# Editing a nanobody against MutT

The site on this target, the DNA mismatch repair protein MutT from Actinomycetota, poses a mixed chemical problem. It is built largely of loops, with exposed aromatic rings and backbone groups lying near a cluster of glutamates. A binder has to cover the greasy surfaces while leaving the polar groups with partners or with water.

Target sequence: MSPSLNLRTAGLKLYSRLPSVVTQRAVRIAMPSFTLGVMPVISRPDGRVLLVRHSYMAGWGFPGGLVNRRERPEVAVARETREEVGLRIELIGEPAVTVDPFKQVIRVIYPAVPASGVDPMAARPASEEIIEVKWFDPKQLPSLAPEAREALATLERARGGYR

Starting nanobody (VHH), 119 residues: QVKLQESGGGLVQPGESLTLSCAVSVRLFIGSVLGWYRQAPGKQREMVASINFSGITKYLDSVKGRFTVSRDNTKNTVKLQMNSLKPEDTAIYYCNANILRRHGSVNYWGQGTQVTVSS

Modelled complex:
Amino acid sequence: MSPSLNLRTAGLKLYSRLPSVVTQRAVRIAMPSFTLGVMPVISRPDGRVLLVRHSYMAGWGFPGGLVNRRERPEVAVARETREEVGLRIELIGEPAVTVDPFKQVIRVIYPAVPASGVDPMAARPASEEIIEVKWFDPKQLPSLAPEAREALATLERARGGYR
Amino acid sequence: QVKLQESGGGLVQPGESLTLSCAVSVRLFIGSVLGWYRQAPGKQREMVASINFSGITKYLDSVKGRFTVSRDNTKNTVKLQMNSLKPEDTAIYYCNANILRRHGSVNYWGQGTQVTVSS
Repeated sequence: MSPSLNLRTAGLKLYSRLPSVVTQRAVRIAMPSFTLGVMPVISRPDGRVLLVRHSYMAGWGFPGGLVNRRERPEVAVARETREEVGLRIELIGEPAVTVDPFKQVIRVIYPAVPASGVDPMAARPASEEIIEVKWFDPKQLPSLAPEAREALATLERARGGYR
Repeated sequence: QVKLQESGGGLVQPGESLTLSCAVSVRLFIGSVLGWYRQAPGKQREMVASINFSGITKYLDSVKGRFTVSRDNTKNTVKLQMNSLKPEDTAIYYCNANILRRHGSVNYWGQGTQVTVSS
């Protein structure tokens, strides 16, 4: 039996005994990281979508934000919507994903509706950064911020191939 | 308030080197891109170099091999090492920070620093 085979076997046994926390940390250090954001595309029954204006950006966008540590994206999107416009939402259908590899940003785009029993017209600015909140006909959208334009197009493509 | 403070411009002879530096007044995270743009008289502002949070770079073709962009994520600074300078590199150089905010990414600009390479 060769000595190199015995050394390889010993190395594999040692590696397999490491706690998963240690091996997961090594992978995290060696692999690229991304910031995770979320955006809801909230529709009323008449098809109008909710848009906001932020104090620091030109154009209209969707509510949303970044996912906190130890937070699931679907929880984050509901939390951000409540914080920004005071609206409870229900997620529907399949989300879409956008990736900007150079910026290292992933966004999850959630189709949503106002939660059962919620008045859609109660949506209003609910944080200092929100200047304006309005419902728009998707056929007559205002000027959109670039990320909102991309999100809407990506969601449409994910649902495309059906009418 | 996000502020960008540039330094290091000046007048040099062809073939010489300059280092531009820019400090960003807020802490930067993954999703931020730092870079340098320039604008020569009568021309549109153009991207010279950019660098993402992980250190991946992009360059204008005419400066590739001569210019090197780098960033220090602990000091929130971006630097442009400009070697083998040519008269056509004469321009106002602007620091740029593209910073991820809740709603999307926002561009912030420095005041500009003049680089002049004598002909």

All structures and binding outcomes here come from computation, not measurement. Numbering runs sequentially along each chain, with no antibody scheme. Target residues are labelled as such, and all others belong to the binder.

## I30T and R102V

I30 in CDR1 rests on target S33, F34 and Q104, and its backbone hydrogen-bonds to target T35. R102 in CDR3 lies against target G65 and forms a salt bridge with target E80. The I30T/R102V mutant, set against the starting design, is a far weaker predicted binder and is dropped. It has no reliable pose. Added polarity at 30 or the missing charge at 102 could be responsible.

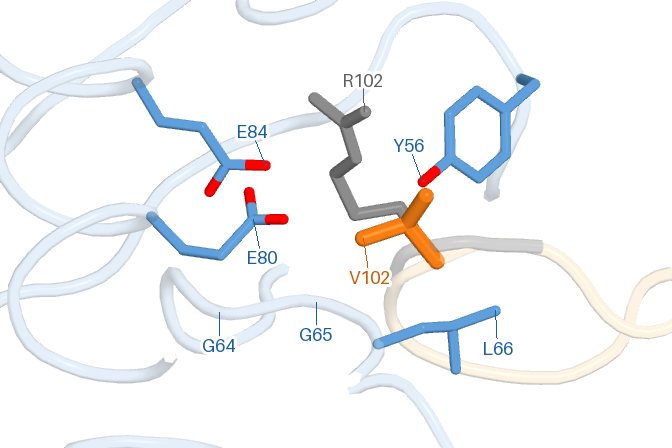
R102V near target G65, E80 and E84, with the old side chain gray, the new one orange and target residues blue. Here and below, any dashes link polar atoms that lie close in one sampled model; the description keeps to bonds found in a majority of the models.

## N52S, S54G and H103Q

In CDR2, N52 packs against target F102 and hydrogen-bonds to its backbone, while S54 bonds to target Q104. H103 in CDR3 bonds to target H54 and Y56. Predicted affinity after these edits decreases sharply from the start, and they are discarded. The complex cannot be placed with confidence, perhaps because polar contacts in both loops change at once.

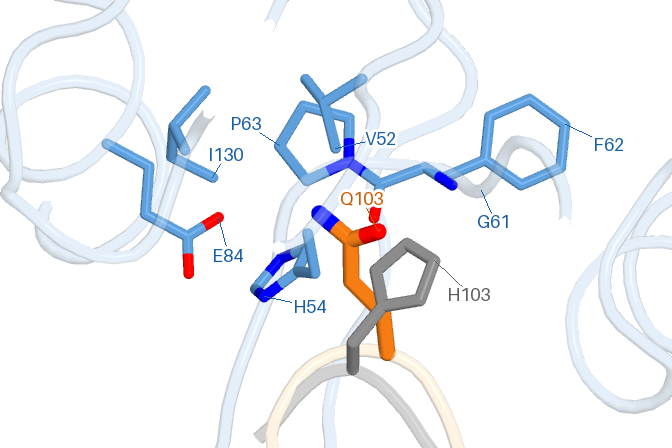
H103Q laid onto the earlier pose, near target H54, F62, P63 and E84.

## I30V and F53Y

I30 sits on target S33, F34 and Q104, while F53 in CDR2 only grazes target Q104. Note on I30V/F53Y: predicted binding goes up, making this the best design so far. V30 keeps the isoleucine's contacts with a smaller side chain, and the Y53 backbone hydrogen-bonds to target Q104. The loops may settle more closely there, though neither edit can be credited alone.

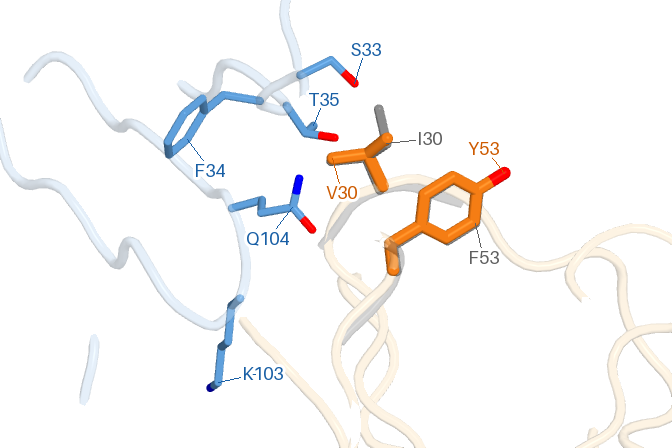
I30V and F53Y beside target S33, F34, T35 and Q104.

## S54D and H103V

S54 hydrogen-bonds to target Q104. In the current model, H103 bonds to target H54, E84 and the F62 backbone, and packs against target P63 and G64. The S54D/H103V mutant is a stronger predicted binder than the best design so far and replaces it.

D54 keeps the bonds to target Q104 and adds packing. V103 fits against target H54, Y56 and G64, with a backbone bond to target Y56, while G31 loses its backbone bond to target K103. Burying histidine's polar groups costs solvation, so a compact hydrophobe may be the better bargain, but D54 could also contribute.

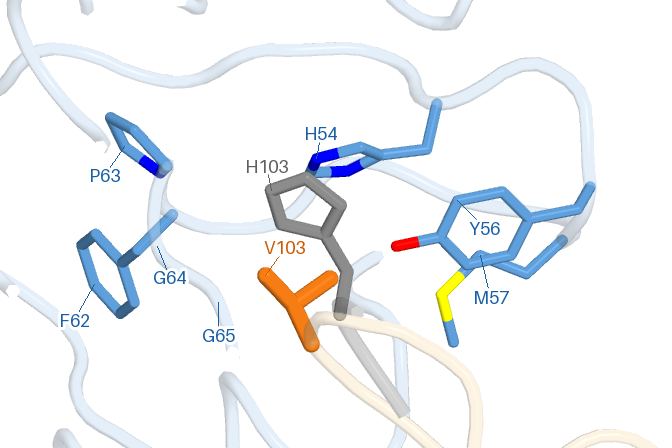
H103V among target H54, Y56, P63 and G64.

## I56G and R102K

I56 in CDR2 packs against target F102. R102 pairs with target E80 and E129 but sits near the like charge of target R79. Computed affinity following I56G/R102K is about maintained, and the best design so far stands. G56 hardly reaches target F102, K102 keeps the E80 salt bridge without crowding target R79, and D54 gains a bond to the target S33 backbone. Losses and gains may cancel.

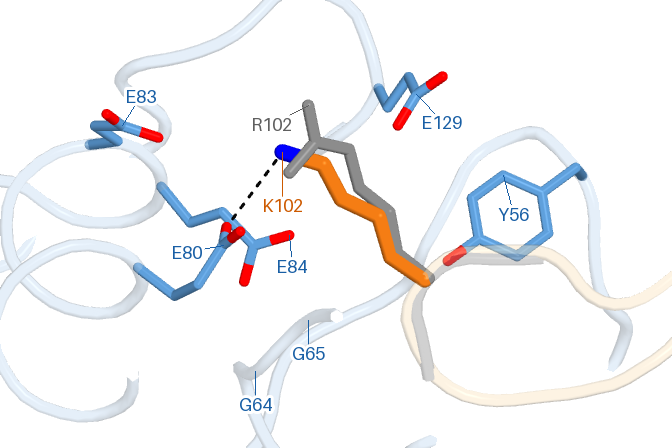
R102K near target G65, E80 and E129.

## N52L and L100I

N52 hydrogen-bonds to target Q104 and the F102 backbone. L100 in CDR3 nestles against target T35, L66 and V105. Note on N52L/L100I: predicted binding goes down steeply, and neither edit is kept. No dependable pose emerges. Leucine cannot make the amide's bonds, and isoleucine branches closer to the backbone, so either could spoil the fit.

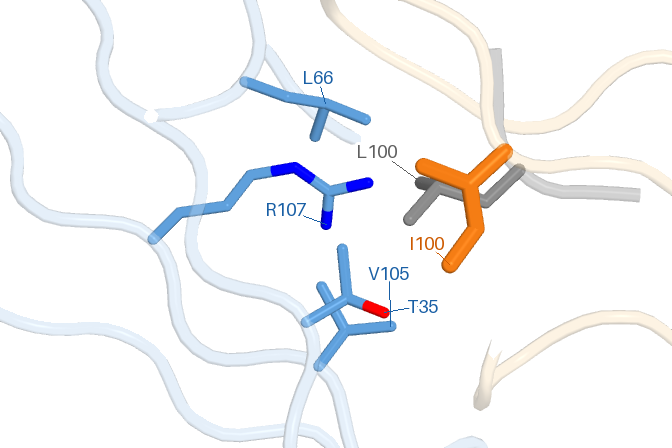
L100I beside target T35, L66 and V105.

## S32L and D54A

S32 in CDR1 brushes target K103, while D54 packs and hydrogen-bonds against target Q104. This mutant, set against the best design so far, is a much weaker predicted binder and is set aside. L32 finds no lasting contact and A54 scarcely meets target Q104. S105 gains a bond to target K103, but V30 and Y53 lose their backbone bonds, suggesting that this whole edge of the interface loosens.

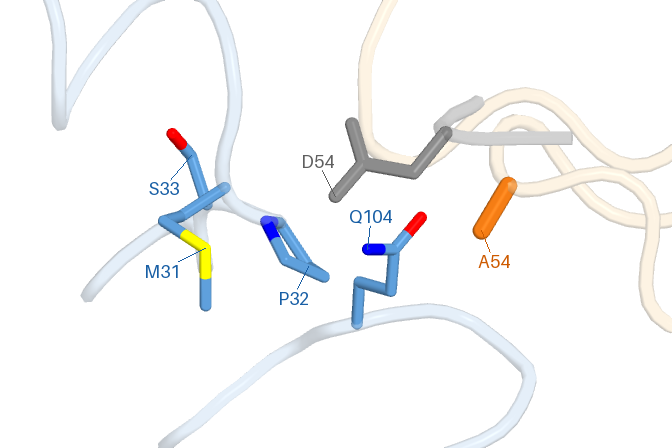
D54A near target P32, S33 and Q104.

## N98A and R101G

In CDR3, N98 lightly touches target K103 and R101 lies against target Y56. Predicted affinity following N98A/R101G falls far below the best design so far, which is retained. A98 has no steady partner, G101 only skims target L66, and V103 loses its backbone bond to target Y56. Glycine probably both uncovers the ring and makes the loop more flexible.

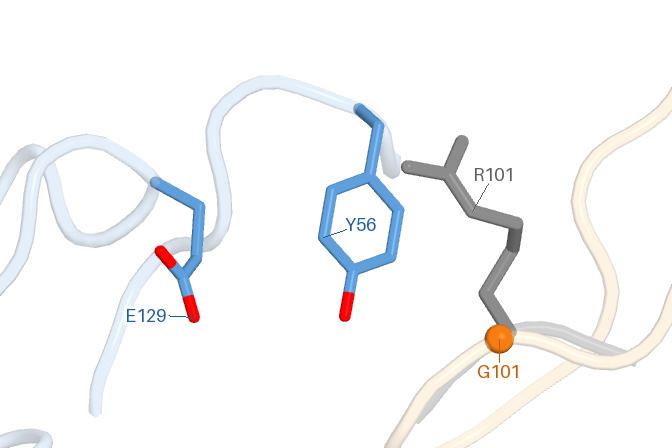
R101G near target Y56 and E129.

## G31S, I51L and G104A

All three positions make only glancing contacts: G31 with target T35 and K103 to V105, I51 with target F102, and G104 with target M57, R107 and E147. Note on this mutant: predicted binding goes down, and the edits are left behind.

L51 and A104 remain marginal, and S31 has no steady contact. S105 gains packing on target K103, but V30 loses target F34 and its bond to target T35. A side chain at 31 may push CDR1 out of place.

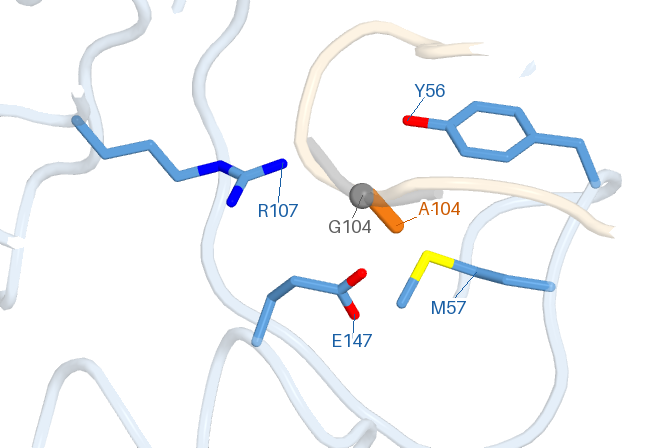
G104A near target Y56, M57, R107 and E147.

## G31Y and Y53D

G31 lies lightly against target T35 and K103 to V105, and the Y53 backbone bonds to target Q104. The G31Y/Y53D mutant is predicted to bind far more weakly than the best design so far and is dropped. Its placement is uncertain. Tyrosine may not fit at 31, and D53 puts a second negative charge beside D54.

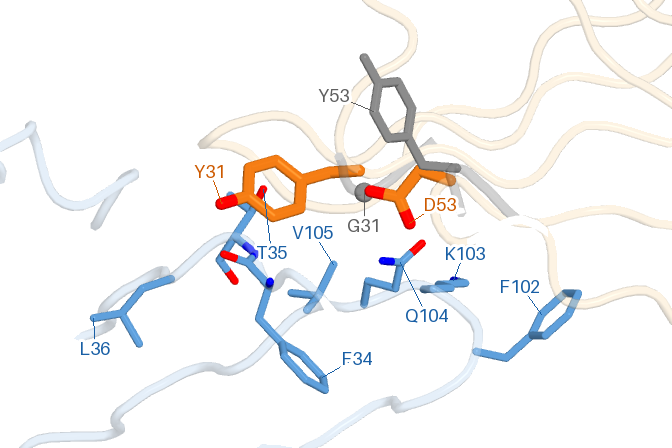
G31Y and Y53D laid onto the earlier pose, near target T35, K103, Q104 and V105.

## Y53F and R101G

Y53 bonds through its backbone to target Q104, and R101 covers target Y56. Modelled affinity following Y53F/R101G decreases greatly, so the best design so far stays. F53 keeps the backbone bond, while G101 again leaves target Y56. New contacts, including backbone bonds from G31 and V103, do not compensate. Two large losses now share R101G, which implicates it without clearing Y53F.

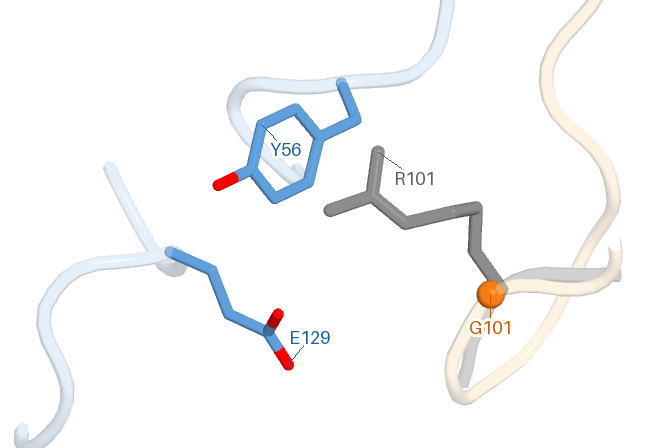
R101G beside target Y56 and E129.

## V30T, Y53F and V103H

V30 packs against target S33, F34 and Q104, Y53 bonds to target Q104, and V103 sits against target H54, Y56 and G64. Note on these edits: predicted binding drops heavily, and none is carried forward.

T30 loses target S33 and F53 keeps its bond. H103 hydrogen-bonds to target H54, Y56, E84 and the G64 backbone. Such bonds may not repay the cost of shedding water, although the other edits could share the blame.

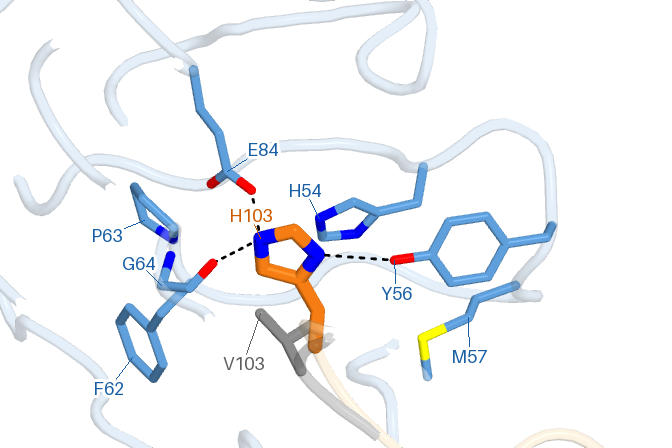
V103H among target H54, Y56, G64 and E84.

## S32D, I56G and R102K

S32 grazes target K103, I56 packs against target F102, and R102 pairs with target E80 and E129 near target R79. This mutant, set against the best design so far, is a stronger predicted binder and takes its place.

G56 and K102 behave as before, and N52 gains packing on target Q104. Since I56G/R102K alone was about neutral, S32D makes the difference in this background. D32 has no steady target contact, so the contacts leave the gain largely unexplained. Longer-range attraction to target K103 is one possibility.

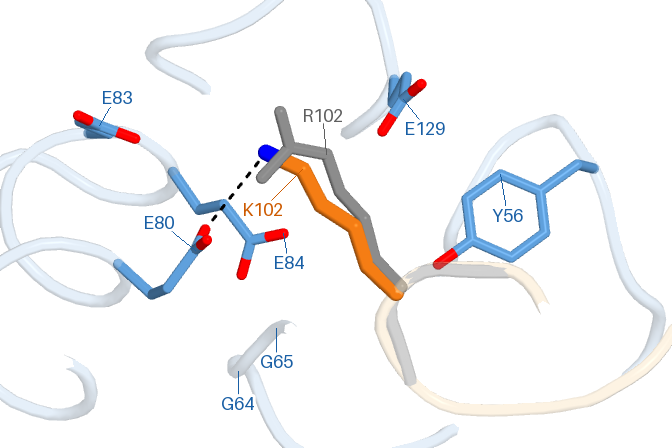
R102K beside target G65, E80 and E129.

## G31Y, S50N and S105T

G31 skims target T35 and K103 to V105, S50 in CDR2 packs against target F102, and the S105 backbone in CDR3 bonds to target E147. Predicted affinity decreases sharply from the best design so far, and the edits are discarded. As with the earlier G31Y mutant, no trustworthy pose appears. Crowding at 31 is plausible, though all three residues grow.

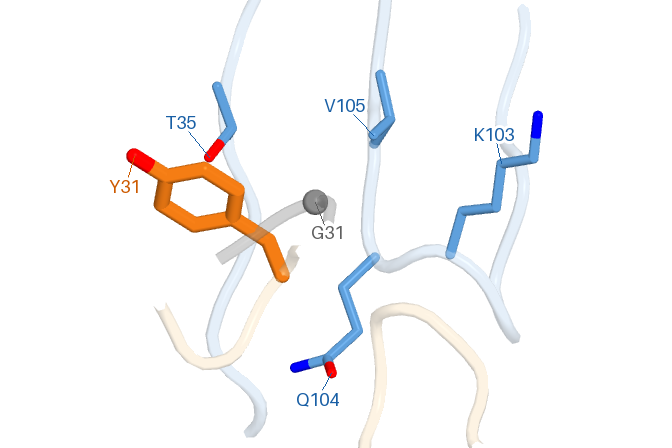
G31Y laid onto the earlier pose, near target T35, K103, Q104 and V105.

## K102R and V103H

K102 forms a salt bridge with target E80, and V103 packs against target H54, Y56 and G64. Note on K102R/V103H: predicted binding goes down, so lysine and valine stay. R102 adds a salt bridge to target E129, H103 rebuilds its polar network, and G31 regains its bond to target K103. The longer contact list does not help. Both V103H mutants lose ground, consistent with a preference for valine, though neither isolates it.

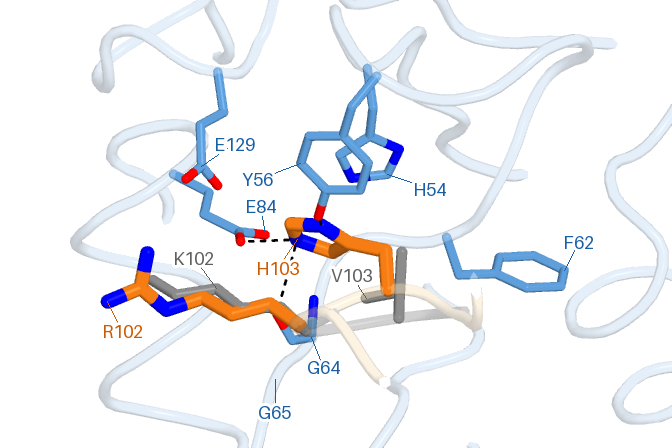
V103H and K102R near target H54, Y56, E84 and E129.

## D54N and G104K

D54 packs and bonds against target Q104, while G104 barely reaches target M57, R107 and E147. The D54N/G104K mutant is a far weaker predicted binder than the best design so far and is not kept.

N54 bonds to target S33 and Q104, K104 packs against target H54 and M57, and K102 gains a salt bridge to target E84. However, V30, N52 and Y53 each lose a contact with target Q104. The bulky lysine may shift the binder, or the charge at 54 may matter.

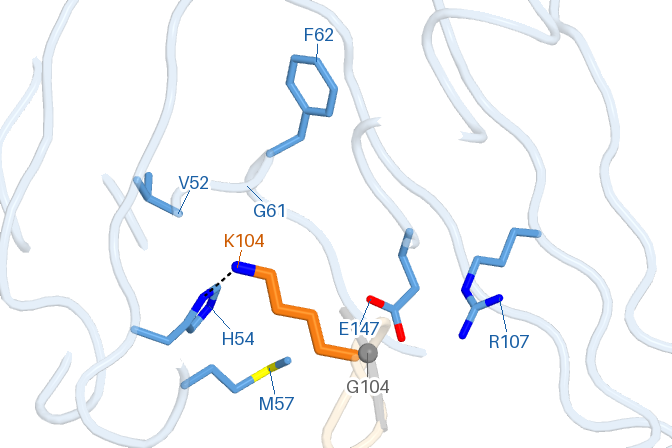
G104K near target H54, M57, R107 and E147.

## G31L, I51P and L100I

G31 and I51 lightly touch the target stretch from F102 to V105, and L100 packs against target T35, L66 and V105. Computed affinity falls far below the best design so far, and the mutant is dropped. The binder adopts a different pose, with L31 and P51 at the target's C-terminal tail and I100 without a steady partner. Bulk at 31, proline in a strand or altered branching at 100 could each undermine the original fit.

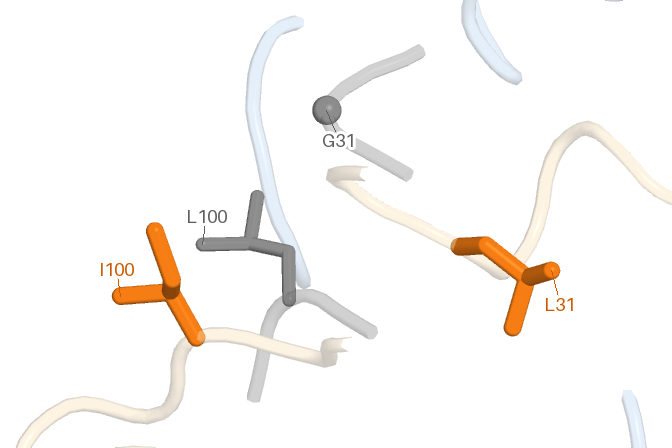
L100I and G31L with the old binder laid onto the new pose, where no target residue is close enough to draw.

## V30I and L100P

V30 rests on target S33, F34 and Q104, and L100 on target T35, L66 and V105. Note on V30I/L100P: predicted binding goes down a long way, and both edits are rejected. No convincing pose is found. Isoleucine at 30 was compatible with the starting pose, so suspicion falls on proline, which shortens the side chain and constrains the CDR3 backbone.

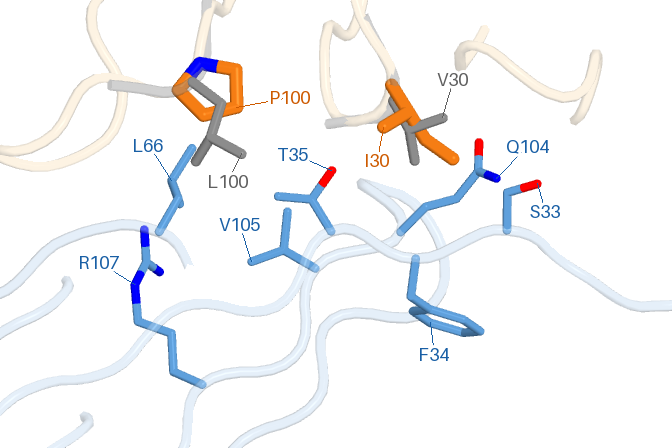
V30I and L100P laid onto the earlier pose, near target F34, T35, L66 and V105.

## The resulting design

The best design overall carries I30V, S32D, F53Y, S54D, I56G, R102K and H103V. It is predicted to bind far better than the start, with a confidently modelled interface.

Final sequence: QVKLQESGGGLVQPGESLTLSCAVSVRLFVGDVLGWYRQAPGKQREMVASINYDGGTKYLDSVKGRFTVSRDNTKNTVKLQMNSLKPEDTAIYYCNANILRKVGSVNYWGQGTQVTVSS

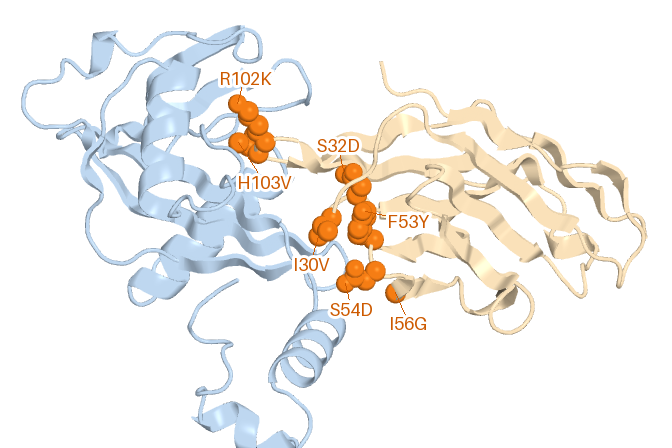
The whole final complex, with the target pale blue, the binder pale orange and side chains that differ from the start as orange spheres.

## What this target wants

Around target F102 to Q104, the predictions favor close packing combined with hydrogen bonds. V33, S50, N52 and K58 surround target F102, N98 bonds to target K103, and N52, Y53 and D54 engage target Q104. A compact hydrophobe at 30 covers target S33 and F34. Aspartate is favored at 32, despite making no steady contact.

In CDR3, they favor leucine at 100 against target T35, L66 and V105, and arginine at 101 on target Y56 and paired with target E129. A positive charge at 102 meets target E80, and valine at 103 fits between target H54 and Y56.

The predictions argue against side chains at G31 or G104, replacements for L100, glycine at 101 and threonine at 30. These edits always came with others, so each warning is an inference. Extra polar contacts alone are a poor guide, since several mutants gain them while losing predicted affinity.